Nanobody design against a Dyadobacter MarR family transcriptional regulator

Target, a MarR family transcriptional regulator from Dyadobacter: MKKDSILTVFFSAIEKDQRLGISHIGLCVTLICLWEKQGFKGPVDAFGKEIMRLSRIASTATYQKLLRQLVQYGYIRYLPSYYKGKASKIFLYLKPSEERGD

Starting nanobody, numbered sequentially along the chain: QVQLQESGGGLVQAGGSLRLSCAASGQTSRIGDTGWFRQAPGKEREFVALIVRIGGLTYYADSVQGRFTISRDNAETTVYLQMNSLKPEDTAVYYCAAADRRRRDFDDPFAYWGQGTQVTVSS

Computed backbone of the complex, before any changes:
């Protein structure tokens, strides 16, 4: 077995990041599960409504706020879709960027 | 401030190979994650490949997985897309895009875009 699972790497990365609350963690775990269902290939490719349902985030406003924060904190990169029927793409970085201010 | 210039496009037979280059100039210390997108006539721009600046993780669209390889040089000023086993459906204008490493913008994730290079794959 690998010593460091994806979840272990994630929780190690956030251990000292006081900016993250339970909602951020819940969303990230949801994204990791979706990524695993894709065989860890490519970015997460799922509609926002499905992500919200699985993560139990009730409002679009809250979901967008959490996504923006996760992008700002360096845990994900978000590529929006502008076309009906196309899912947005979310790239998982499992740990924050160490650029600027490090 | 940052300029991206693609090169290496052209006409190639199906099954052939091409290597695209994306050269960065200007404030290149600002360049973060870099990727390739493409747009065929009458279709929306689509993600092709991404290389993460720190750690070098790579991501590919399902349609190109196993055929295309993104890489960058040691100076990190040039990013490449090696395209093998090309198919007619790979025909598109290919764009290089880069994030600003000091700004994580949700609404505009790639701050810098090239002008595009045409790739045409004939049967």
């Amino acid at each position: 077995m690998k010593k460091d699972s994806i979840l272990t790497v994630f929780f190690s990365a956030i251990e000292k990041d006081q900016r993250l609350g339970i909602s951020h963690i819940g969303l990230c775990v949801t994204l990791i599960c979706l990524w695993e269902k894709q065989g860890f290939k490519g970015p997460v490719d799922a509609f926002g409504k499905e992500i919200m349902r699985l993560s139990r985030i009730a409002s679009t406003a809250t979901y967008q706020k959490l996504l923006r924060q996760l992008v700002q904190y360096g845990y994900i990169r978000y590529l929006p879709s502008y076309y009906k029927g196309k899912a947005s793409k979310i790239f998982l970085y499992l740990k924050p960027s160490e650029e600027r201010g490090d | 401030q940052v300029q991206l210039q693609e090169s290496g496009g052209g006409l190639v037979q199906a099954g052939g190979s091409l290597r695209l280059s994306c050269a960065a100039s200007g404030q290149t210390s600002r360049i973060g994650d870099t990727g390739w997108f493409r747009q065929a006539p009458g279709k929306e721009r689509e993600f092709v490949a991404l290389i993460v600046r720190i750690g070098g993780l790579t991501y590919y669209a399902d349609s190109v997985q196993g055929r295309f390889t993104i890489s960058r040089d040691n100076a990190e000023t040039t990013v490449y897309l090696q395209m093998n086993s090309l198919k007619p459906e790979d025909t598109a204008v290919y764009y290089c895009a880069a994030a600003d490493r000091r700004r994580r913008d949700f609404d505009d994730p790639f701050a810098y875009w090239g002008q595009g290079t045409q790739v045409t794959v004939s049967s």

All structures and all shifts in binding were computed, and none was checked by experiment.

Step 1 was Val52Thr + Asp105Ala, and honestly, the prediction looked like a wash. In CDR2, threonine lay against target Tyr93 just as the similarly sized valine had. In CDR3, Asp105 had no steady partner, and alanine only grazed target Val71. Binder Glu44 lost its salt bridge to target Lys86, and binder Pro109 came off target Leu79 and Pro80. The starting design remained the parent.

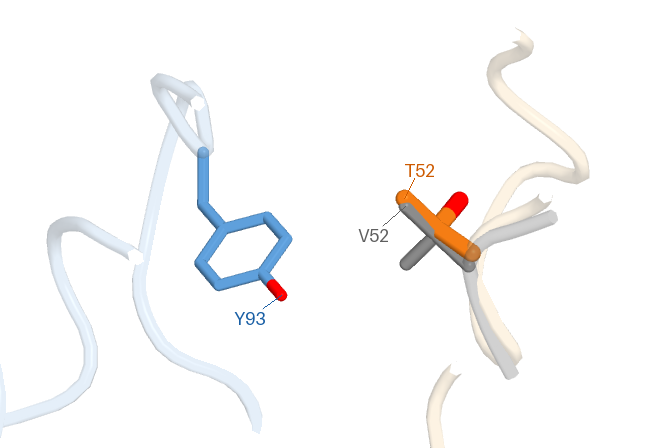
Val52Thr beside target Tyr93, with the old side chain gray, the new one orange and the target blue. Throughout, dashed lines are the polar contacts of just the one model drawn; the text follows the consensus of the predictions, so the two can differ.

In step 2, the Pro109Met variant outperformed the parent in predicted binding. The CDR3 proline had rested on target Leu79 and Pro80, with a backbone hydrogen bond to target Arg77. Methionine lay against target Arg77 and Phe91 instead, while binder Asp33 stopped packing on that arginine. The longer, flexible side chain probably reached nonpolar surface that proline could not. The change was kept.

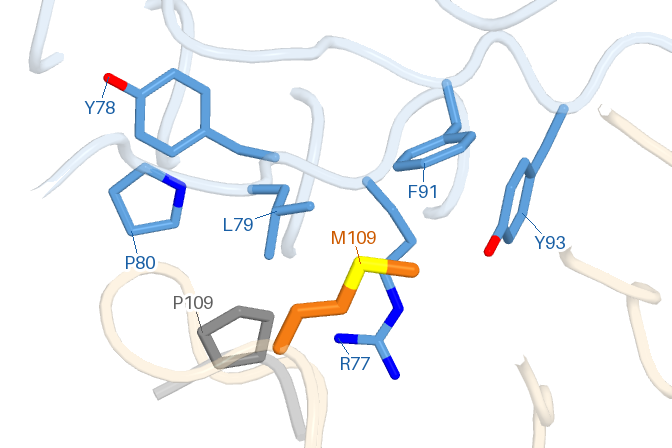
Pro109Met among target Arg77, Leu79, Pro80 and Phe91.

Step 3 tried Leu57Ile + Asp108Leu + Phe110Trp, which lowered predicted affinity sharply. In the parent, Leu57 brushed target Leu92, Tyr93 and Leu94, Asp108 brushed target Tyr82, and Phe110 sat on target Leu79. The variant could not be placed reliably on the target. Tryptophan may have been too bulky, but no single change could be blamed, and all were dropped.

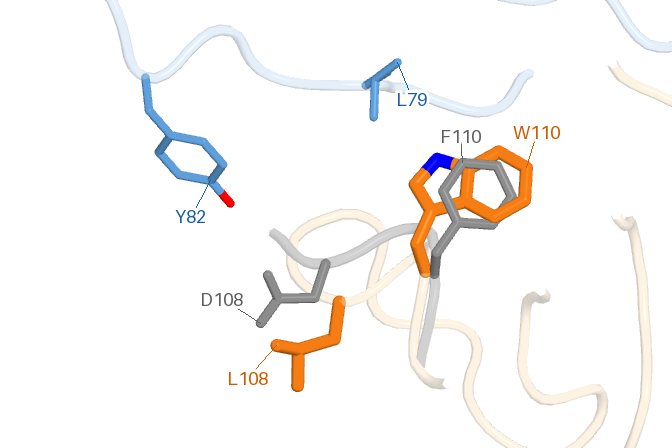
Phe110Trp and Asp108Leu laid onto the parent's pose, near target Leu79 and Tyr82.

Step 4, Phe106Ser, probably impaired binding, according to the prediction. This CDR3 phenylalanine had covered Leu67, Arg68 and Val71 on a target helix and Tyr78 on a target strand. Serine held no lasting contact, presumably being too small and polar for that patch. Phe106 stayed.

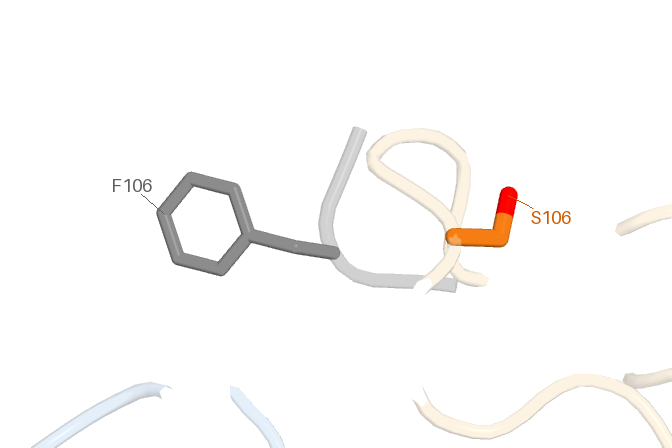
Phe106Ser, with the parent laid onto the variant's pose.

Step 5, Phe106His, honestly looked like a step backward in the prediction. Histidine still met target Arg68 and Tyr78 but gave up Leu67 and Val71, and binder Gln65 left target Lys41. Taken with the serine result, this suggested that the aliphatic part of the patch preferred a large hydrophobic partner. The parent was unchanged.

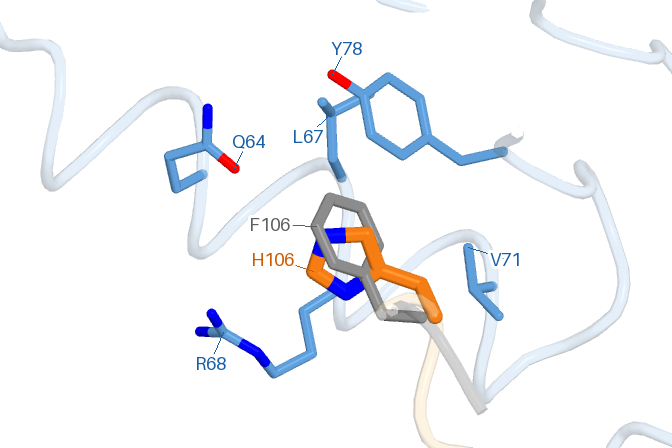
Phe106His with target Leu67, Arg68, Val71 and Tyr78.

In step 6, the Leu50Ala + Asp100His variant's computed binding fell far below the parent's. Leu50 in CDR2 had leaned on target Phe91, whereas Asp100 in CDR3 had no regular target contact. No trustworthy complex emerged. Stripping the cover from that phenylalanine was a plausible cause, although an effect of His100 on its own loop could not be excluded. Neither change was kept.

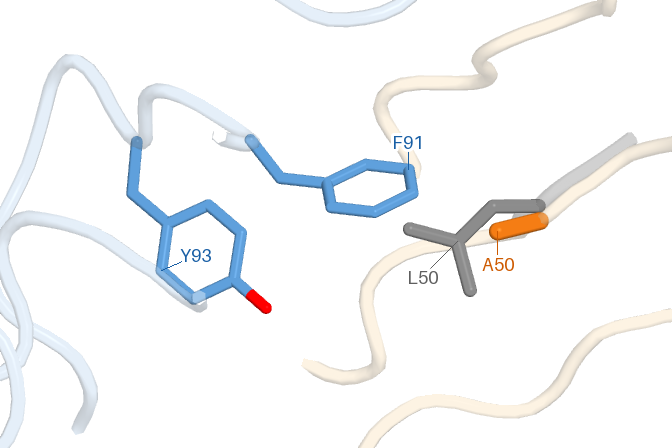
Leu50Ala near target Phe91 and Tyr93.

Step 7 made Leu50Arg alone, and it greatly lowered predicted affinity. Where leucine had met target Phe91, the arginine variant gave no dependable binding arrangement. Alanine was small and arginine long and charged, so both results were consistent with a site suited to a medium-sized hydrophobic side chain. Leu50 stayed.

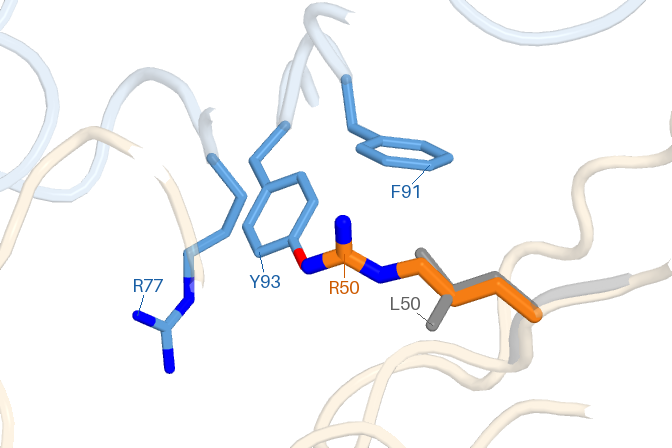
Leu50Arg laid onto the parent's pose, with target Arg77, Phe91 and Tyr93.

Step 8, Asp107Leu + Asp108Asn, was predicted to improve binding. Asp107 in CDR3 had made a salt bridge with target Arg68 and a backbone hydrogen bond to target Tyr82. Leucine lost both and only skimmed target Tyr78, Pro80 and Tyr82, while Asn108 lost the aspartate's faint contact with Tyr82. The contacts did not explain the gain, though shedding two negative charges may have made the loop easier to take out of water. Both changes were carried forward.

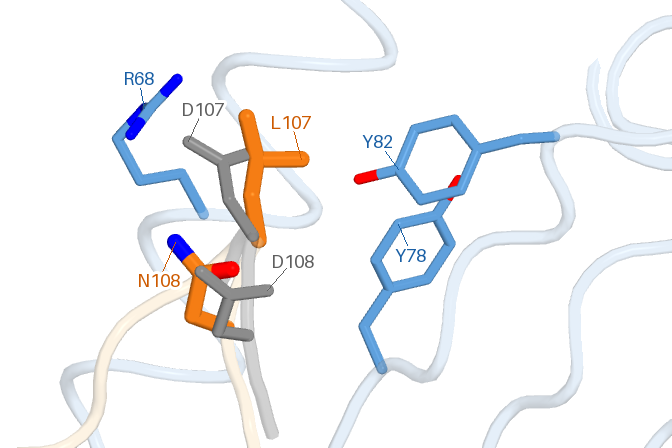
Asp107Leu and Asp108Asn near target Arg68, Tyr78 and Tyr82.

Step 9 put Val52Phe + Ile54Arg + Leu57Ile into CDR2, and the modelled mutant looked like an improvement. Val52 had reached only target Tyr93, but phenylalanine spanned target Arg77, Phe91 and Tyr93. Position 54 went from a glancing contact with target Glu98 to a backbone hydrogen bond with target Tyr93 and packing against Gly101. Ile57 settled on target Tyr93 and Lys95, where leucine had just grazed Leu92. Binder Tyr59 also gained packing on target Leu92, while binder Asp33 lost its hold on target Tyr93. Fuller coverage of the two target rings was a likely reason, but the credit could not be divided. This became the parent.

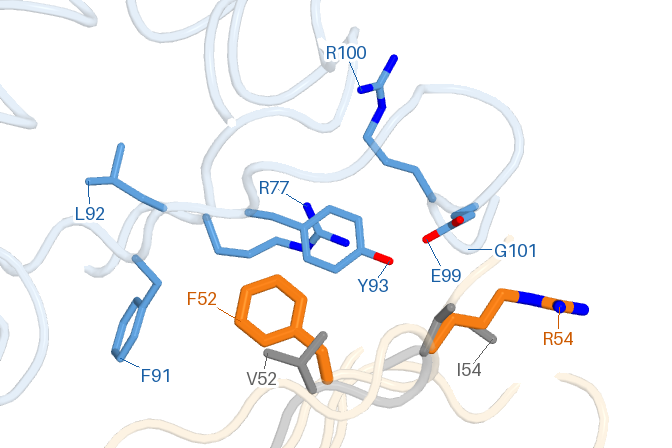
Val52Phe and Ile54Arg with target Arg77, Phe91, Tyr93 and Gly101.

In step 10, the Arg54Pro variant underperformed the parent in predicted binding. Proline kept the backbone hydrogen bond to target Tyr93 and lay against target Glu99 and Arg100 instead of Gly101. Binder Arg104 even gained a hydrogen bond to the backbone of target Arg100. The contacts offered no clear cause, but proline may have constrained CDR2, or the positive charge may have mattered near the target's acidic residues. Arg54 stayed.

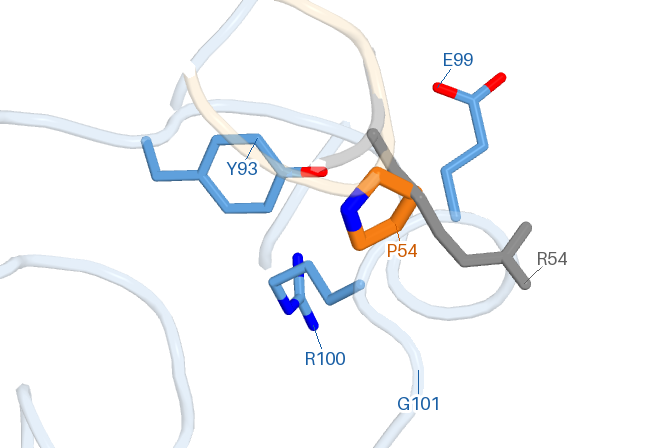
Arg54Pro with target Tyr93, Glu99, Arg100 and Gly101.

Step 11 was Ala111Asp, which left expected affinity about the same. Neither residue at this CDR3 position engaged the target steadily, which probably explained why a charge was tolerated. Binder Arg104 picked up packing on target Gln72, and binder Phe106 slipped off target Val71. The change was not adopted.

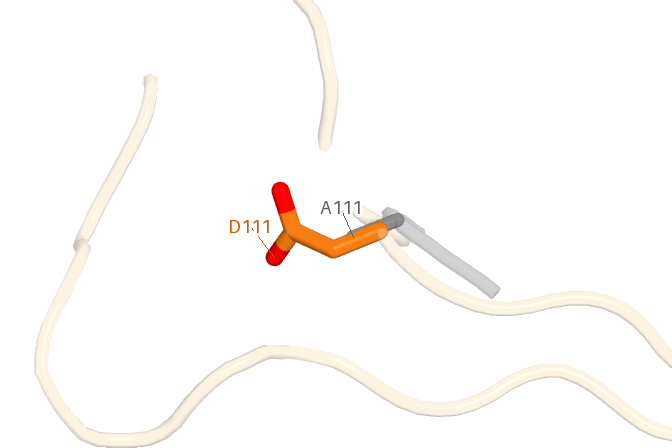
Ala111Asp in the binder.

Step 12, Phe106Lys + Met109Tyr, was predicted to impair binding severely. Lysine gave up the phenylalanine's patch on target Leu67, Arg68, Val71 and Tyr78, retaining only a slight touch on Val71. Tyr109 packed against target Arg77 and hydrogen-bonded to it, but lacked methionine's contact with target Phe91. New contacts elsewhere, including binder Leu107 on target Arg68, did not compensate. Lost hydrophobic cover fitted the earlier results at 106, though either change could have contributed. Both were dropped.

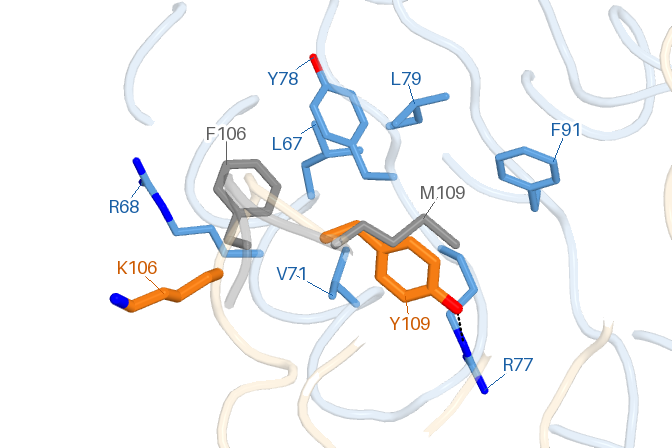
Phe106Lys and Met109Tyr with target Leu67, Arg68, Val71, Arg77, Tyr78 and Phe91.

Step 13, Gly32Ser + Phe110Val, looked like an improvement in the prediction. Ser32 in CDR1 lightly touched target Arg77, where glycine had no steady contact, and Val110 grazed target Leu79 as phenylalanine had in the parent. The larger differences lay elsewhere. Binder Arg101 formed a salt bridge with target Asp102, and binder Leu107 took over target Leu67 and Arg68 from binder Phe106. The benefit may therefore have come indirectly, through a resettling of CDR3. Both changes were carried forward.

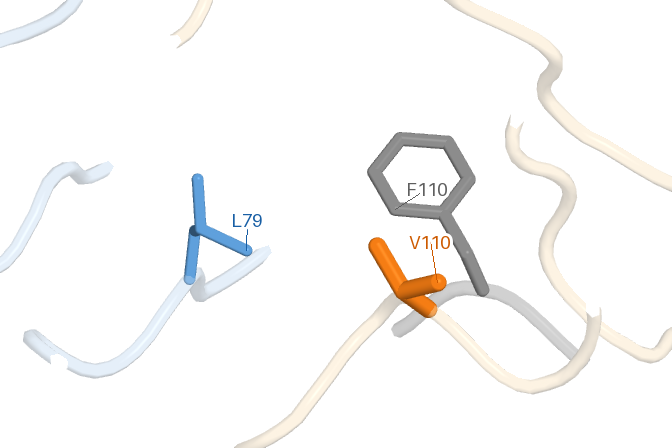
Phe110Val beside target Leu79.

In step 14, the Asp33Thr + Asp105Trp variant's predicted binding trailed the parent's by a wide margin. Asp33 in CDR1 had held a salt bridge with target Arg77, and Asp105 had hovered at the edge of target Arg68, Val71 and Gln72. The variant found no convincing position on the target. Threonine could not supply the charge, and tryptophan may have crowded the helix, but the two effects were not separated. The parent stood.

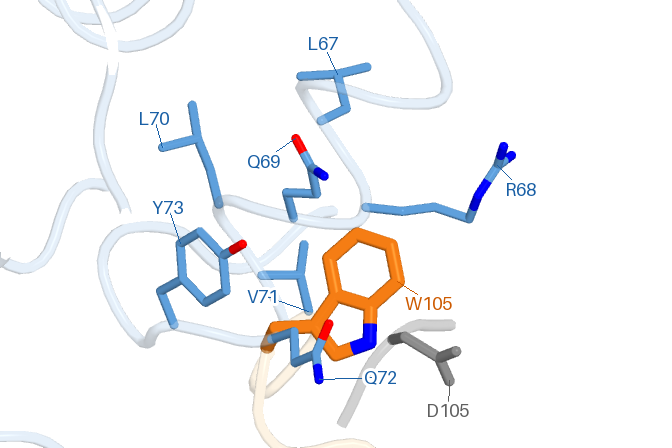
Asp105Trp laid onto the parent's pose, near target Arg68, Val71 and Gln72.

Step 15 tried Phe52Trp + Arg101His, which lowered computed affinity steeply. Tryptophan retained target Tyr93 but lost phenylalanine's contacts with target Arg77 and Phe91, so the bigger ring covered less. Histidine, shorter and mostly neutral, lost the salt bridge to target Asp102 and scarcely reached it. Either loss could have driven the result, and neither change was kept.

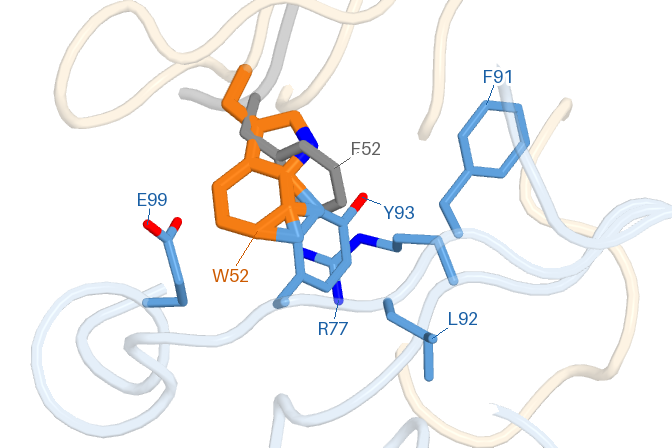
Phe52Trp with target Arg77, Phe91 and Tyr93.

Step 16, Tyr59Phe, was predicted to impair binding greatly. The CDR2 tyrosine had hydrogen-bonded to the backbone of target Leu92 while lying against target Trp35, Gly42, Pro43, Phe91 and Leu92. Phenylalanine kept only Gly42, Pro43 and Phe91. The bonds from binder Arg54 to target Tyr93 and from binder Arg101 to target Asp102 also disappeared. Since only a hydroxyl had been removed, its hydrogen bond probably helped position the wider interface. Tyr59 stayed.

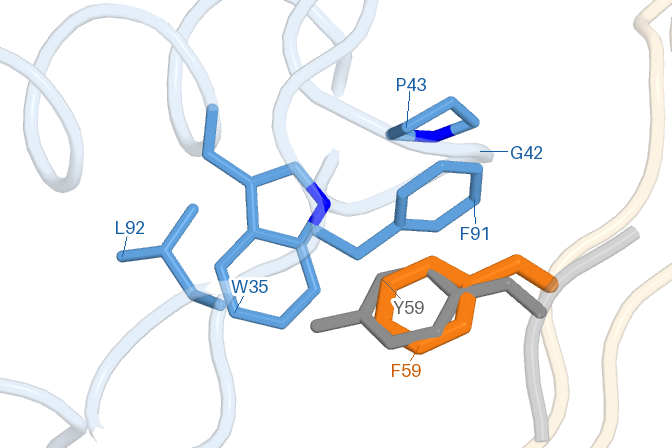
Tyr59Phe among target Trp35, Gly42, Pro43, Phe91 and Leu92.

The best design came from step 13 and carried Gly32Ser + Val52Phe + Ile54Arg + Leu57Ile + Asp107Leu + Asp108Asn + Pro109Met + Phe110Val. It was predicted to bind far better than the start, with a confidently modelled interface.

Final nanobody: QVQLQESGGGLVQAGGSLRLSCAASGQTSRISDTGWFRQAPGKEREFVALIFRRGGITYYADSVQGRFTISRDNAETTVYLQMNSLKPEDTAVYYCAAADRRRRDFLNMVAYWGQGTQVTVSS

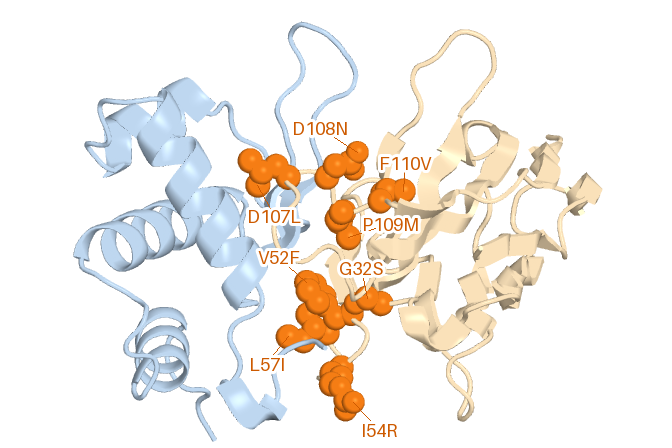
The whole final complex, with the target pale blue, the binder pale orange and side chains that differ from the start as orange spheres.

Overall, the predictions favored hydrophobic cover over target Arg77, Phe91 and Tyr93, supplied by binder Leu50, Phe52, Ile57 and Met109. Of the retained changes, only Pro109Met was tested alone. Framework Phe37 and Phe47 extended that cover to target Leu79 and Pro43. The target helix around Leu67 and Arg68 also suited a nonpolar CDR3 side chain, first Phe106 and finally Leu107.

Among polar contacts, the predictions most clearly favored tyrosine at binder position 59, bonded to the backbone of target Leu92. The best design also paired binder Asp33 with target Arg77 and binder Arg101 with target Asp102, although neither was tested in isolation. The changes to avoid, by prediction, were removing the Tyr59 hydroxyl, arginine at 50, proline at 54 and polar replacements for Phe106. Tryptophan at 52, 105 or 110 appeared only in variants predicted to bind far worse, but always alongside other changes.